Scientist: The target is a hydrolase-like protein from Orpheovirus IHUMI-LCC2, possibly just one domain: MADRRLITDETDLHDINIVVVVKDVNKLEEDGFTIDRKIAGSIVCQPPKGYTRKHLVQDDNIIRYQTPTYINKN

The starting binder is a nanobody, numbered sequentially along its chain: QVQLQESGGGLVQAGGSLRLSCAASGYSVSTWINGWYRQAPGKEREFVAAIFPNGLLNYADSVKGRFTISRDNAKNTVYLQMNSLKPEDTAVYYCAAWDLTYGIYEYWGQGTQVTVSS

The predicted pose of the binder on its target:
Amino acid sequence: MADRRLITDETDLHDINIVVVVKDVNKLEEDGFTIDRKIAGSIVCQPPKGYTRKHLVQDDNIIRYQTPTYINKN
Amino acid sequence: QVQLQESGGGLVQAGGSLRLSCAASGYSVSTWINGWYRQAPGKEREFVAAIFPNGLLNYADSVKGRFTISRDNAKNTVYLQMNSLKPEDTAVYYCAAWDLTYGIYEYWGQGTQVTVSS
């Protein structure tokens, strides 16, 4: 069976592309996110070290988010 | 193989309506992000509307209140209802999908022409 790790609320999302809708794009960059591109009217970005789904839920700047289901297995 | 097939494009007078369909195969429309983009000649492709797996909707400001994205999970089809059409809506409309299972992978249809005459 292929090696797949689920992304959980505690998974460090650093260097994982996530999709977000935000109030202020400049704040995203100030907070250490790396913005990659836009899809579906949303921002694809990589969170800073130590940023988890729990932080996404609490972040007032994040209106909506979608993370991948699994960690990419290389 | 993932395939997206648009239909429903055509010629319509300003103020009229059209409904675009995107028949999807190779995935469930309920599990991926699905959306519509459009491209007019000489312009960059621009975002129109999207529907997320959880049912949340996203629209470009230029179409809010006039266009509605929806999906029929049983038919595995995504729709774009376009009302109050304007000549500036004239473009090739593309269906798109994004798989977020392992990362972000995108898929596109071939496009359908919408022409709005005054």

How does it sit?

Colleague: Its framework residues Y37 and F47, with CDR2's A50 and N58, gather around the target's A40–G41 loop. CDR3 lies against neighboring strands and forms backbone hydrogen bonds with target T69 and Y70. All structures and outcomes here are model predictions, so experiments could show something different.

Scientist: Each step mutates the parent, the best binder so far. What does W98L do in CDR3?

Colleague: The tryptophan rests on target I39 and A40. With leucine, predicted binding is reduced. It reaches only I39, and despite new contacts elsewhere, probably cannot replace the broad ring.

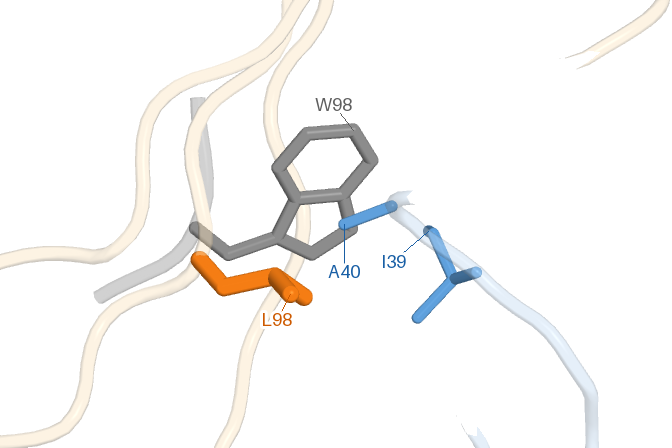
W98L near target I39 and A40, with the old side chain gray, the new one orange and target residues blue. Dashes in these pictures mark polar contacts in a single prediction; the discussion ignores those that don't recur across predictions.

Scientist: And L100M, also in CDR3?

Colleague: Leucine touches target V19 and Q66, and its backbone bonds to T69. Methionine is expected to enhance affinity and enters the parent. It keeps those contacts and adds T67 and P68, probably because its longer, flexible chain follows that loop.

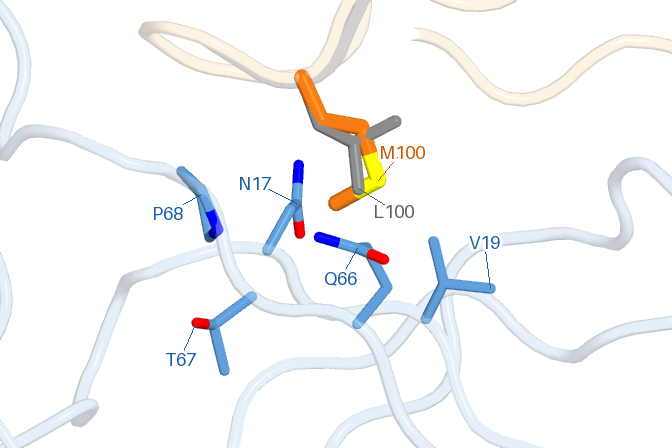
L100M beside target V19, Q66, T67 and P68.

Scientist: What about Y102Q nearby?

Colleague: Tyrosine lies against target R4 and Y70, hydrogen-bonding to R4. Predicted binding is reduced. Glutamine bonds to R4 and N72, but loses the packing on R4, while binder M100 loses its backbone bond to T69. Extra polar contact apparently cannot compensate.

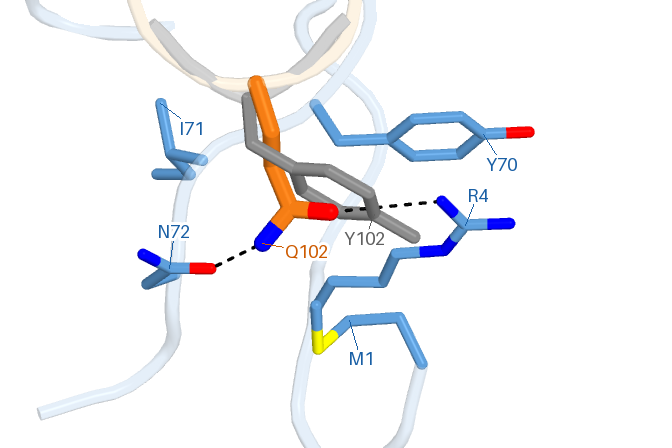
Y102Q with target R4, Y70 and N72.

Scientist: In CDR2, L56 leans on target R64. How does L56N fare?

Colleague: Predicted binding is improved, so the parent takes it. Asparagine still touches R64, while binder N58 trades its bond to G41 for bonds to S42 and R64. That rearrangement may explain the gain.

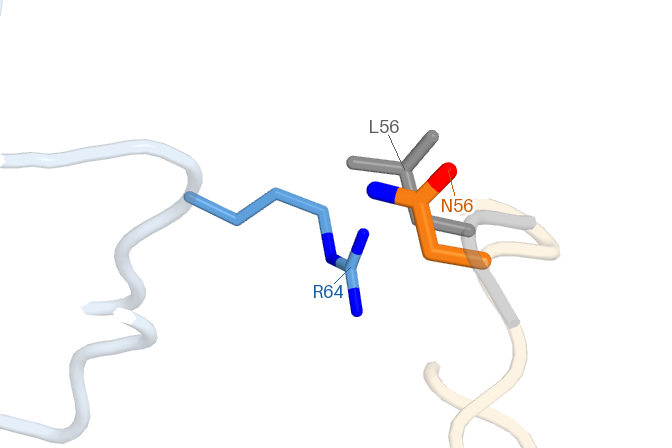
L56N next to target R64.

Scientist: Suppose M100L restores the leucine?

Colleague: Methionine spans target V19 and Q66 through P68. Reverting is expected to reduce affinity. Leucine keeps the backbone bond but packs only against Q66, again suggesting that reach matters.

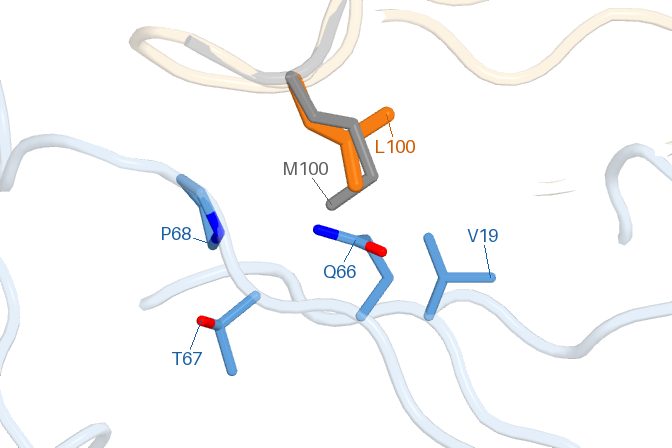
M100L facing target V19, Q66, T67 and P68.

Scientist: And M100L+Y102G?

Colleague: This replaces both that methionine and the tyrosine on target R4 and Y70. Predicted binding is sharply reduced. Leucine misses T67 and P68, and glycine only grazes Y70. Since M100L alone costs less, removing the side chain at 102 probably adds to the loss.

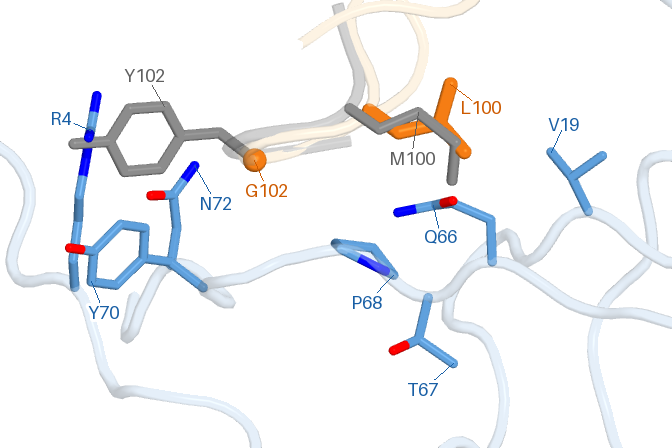
M100L+Y102G with target R4, V19, Q66, T67, P68 and Y70.

Scientist: What happens with N56G+Y102V?

Colleague: Asparagine contacts target R64, and tyrosine R4 and Y70. The pair is expected to enhance affinity, and both mutations carry forward. Valine preserves tyrosine's packing without its hydrogen bond. Glycine hardly meets R64, but binder F52 now lies against R64 and Q66, and I33 against Q66. Glycine may make room, though neither mutation can be credited alone.

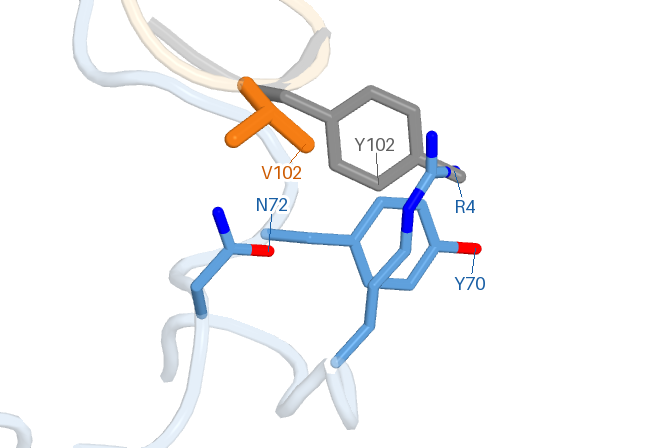
Y102V beside target R4, Y70 and N72.

Scientist: CDR2's P53 sits against target Q66. Does P53G matter?

Colleague: Predicted binding is essentially unchanged, so proline stays. The backbones of glycine and binder T31 now bond to Q66, perhaps offsetting the lost packing and rigidity.

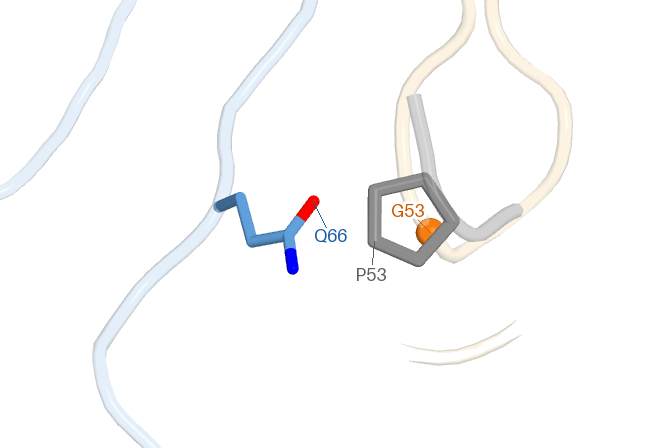
P53G near target Q66.

Scientist: Next, N58S+I104G?

Colleague: N58 bonds to target S42, R64 and the A40 backbone, while CDR3's I104 rests on N17 and V44. Predicted binding is greatly reduced, and no reliable binding arrangement emerges. Shortening both may remove separate anchors, but their effects cannot be disentangled.

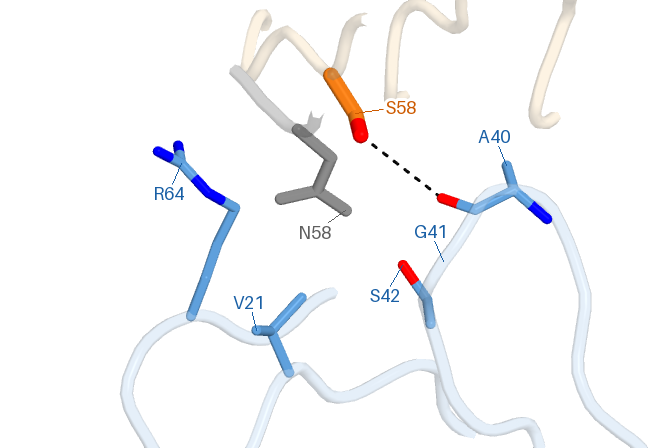
N58S with target A40, G41, S42 and R64.

Scientist: How about G103H in CDR3?

Colleague: Glycine just brushes target P68. Histidine is expected to reduce affinity substantially. It only skims N17 and R37. Its neighbors gain backbone bonds, but binder M100 leaves V19, F52 leaves R64 and I33 leaves Q66. The loop may need glycine's flexibility to seat properly.

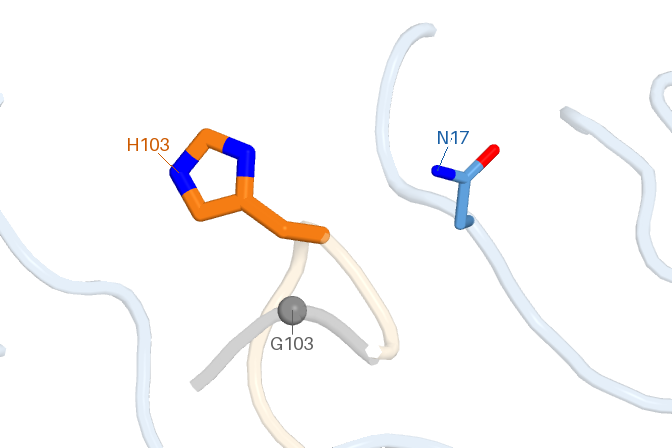
G103H near target N17.

Scientist: And G56L, where glycine scarcely reaches target R64?

Colleague: Predicted binding is reduced. Leucine makes contact with R64, but binder F52 loses it. The two seem to compete, with the ring the more useful partner.

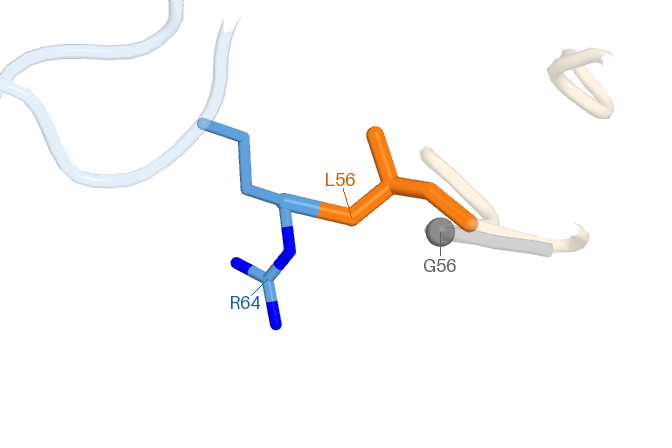
G56L next to target R64.

Scientist: CDR1's I33 nestles against target V19 and Q66. What does I33Y do?

Colleague: It is expected to reduce affinity markedly. Tyrosine touches the same residues, but binder L57 loses its backbone bond to R64, and N58 its bond to S42. The larger ring plausibly pushes CDR2 out of place.

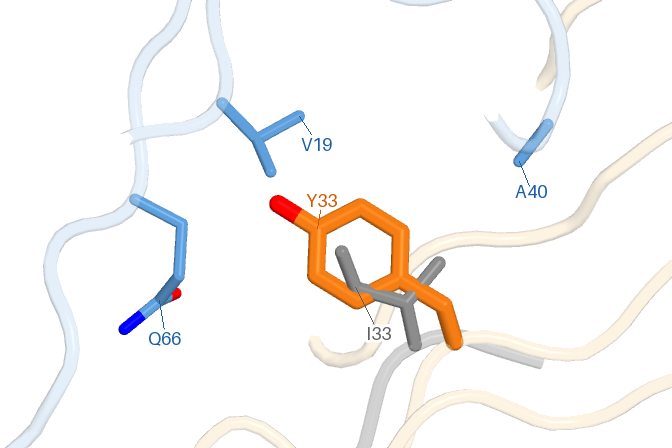
I33Y among target V19, A40 and Q66.

Scientist: And I33S, replacing that same isoleucine?

Colleague: Here too, predicted binding is strongly reduced. Serine bonds to Q66 but gives up the packing, and binder N58 loses its bonds to A40 and S42. Together, these mutations suggest a need for a medium-sized hydrophobic side chain.

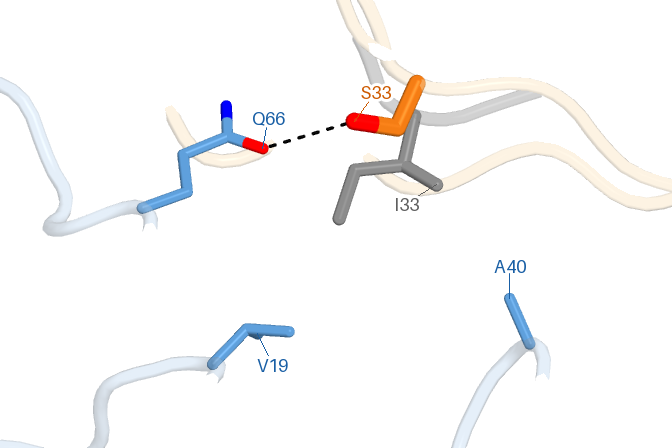
I33S among target V19, A40 and Q66.

Scientist: What of E106I in CDR3?

Colleague: Glutamate makes only glancing contact with target I39. Predicted binding is greatly reduced. Isoleucine finds no consistent partner, and the contacts don't explain so large a drop.

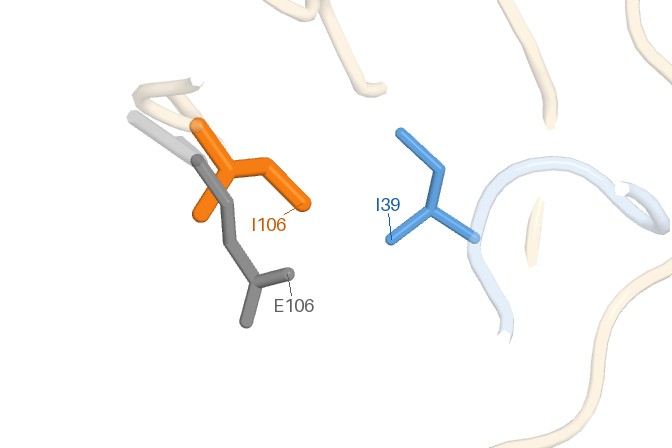
E106I near target I39.

Scientist: How does M100Y compare with methionine on target V19 and Q66 through P68?

Colleague: It is expected to reduce affinity considerably. Tyrosine retains V19, Q66 and the backbone bond but misses T67 and P68, while binder I33, F52 and P53 all lose Q66. A rigid ring seems to fit poorly where a flexible chain settles in.

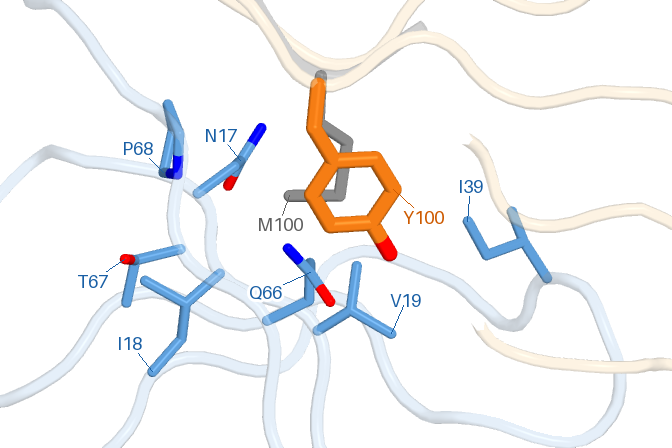
M100Y facing target V19, Q66, T67 and P68.

Scientist: CDR2's A50 touches target A40. What about A50I?

Colleague: Predicted binding is heavily reduced. Isoleucine still meets A40, and binder F52 gains contacts, but N58 loses its bonds to A40 and S42. The added bulk probably holds that loop too far away.

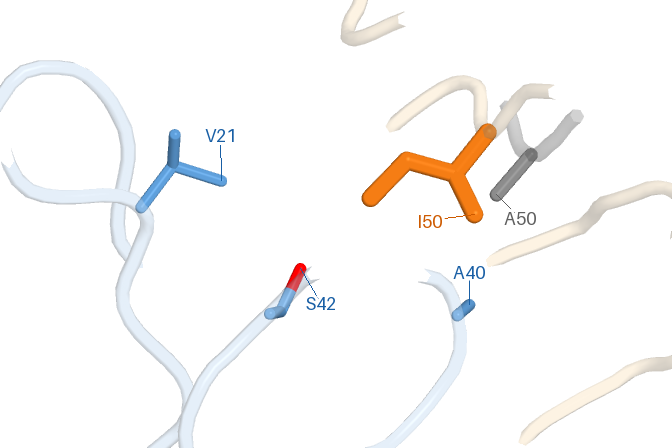
A50I with target V21, A40 and S42.

Scientist: And I33V+N58Y?

Colleague: These replace the isoleucine on target V19 and Q66 and the asparagine bonded to A40, S42 and R64. The pair is expected to reduce affinity severely, and the binder has no convincing placement. Tyrosine may disrupt the hydrogen bonds, or valine may leave a gap; either could be responsible.

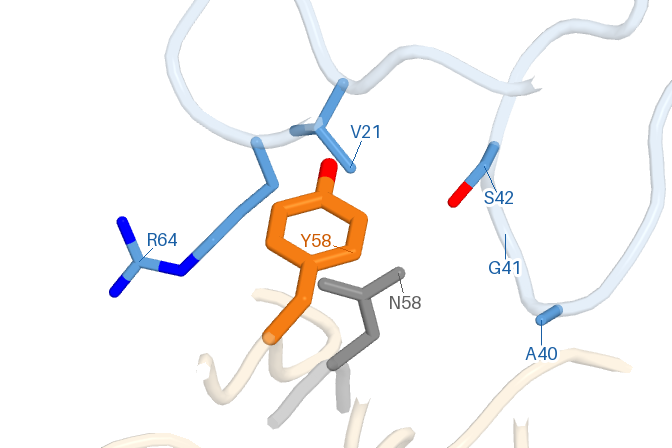
N58Y with target A40, G41, S42 and R64.

Scientist: Which design comes out best overall?

Colleague: The one carrying L56G+L100M+Y102V. Its predicted binding is much improved over the start, with a confidently modelled interface: QVQLQESGGGLVQAGGSLRLSCAASGYSVSTWINGWYRQAPGKEREFVAAIFPNGGLNYADSVKGRFTISRDNAKNTVYLQMNSLKPEDTAVYYCAAWDMTVGIYEYWGQGTQVTVSS

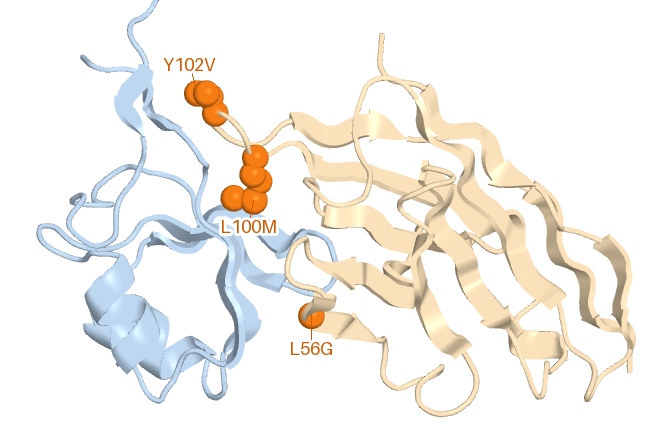
The final complex, with the target pale blue, the binder pale orange and side chains that differ from the start as orange spheres.

Scientist: So what does this target want from a binder?

Colleague: The predictions favor snug packing on target V19 and Q66, from a medium-sized hydrophobic I33, aromatic F52 and flexible M100, which also reaches T67 and P68. Around target A40, they favor a small A50 and broad W98, with Y37 and F47 alongside. Binder N58 supplies hydrogen bonds to A40, S42 and R64, although it is never mutated alone.

In the favored design, CDR3 keeps its backbone bonds to target T69 and Y70, V102 provides nonpolar packing on R4 and Y70, and I104 covers N17 and V44. Glycine suits binder positions 56 and 103, and glutamate is preferred to isoleucine at 106 for unclear reasons. The predictions argue against added bulk at 50, 56 and 103, tyrosine at 33 or 100, and trading packing for hydrogen bonds at 33 or 102.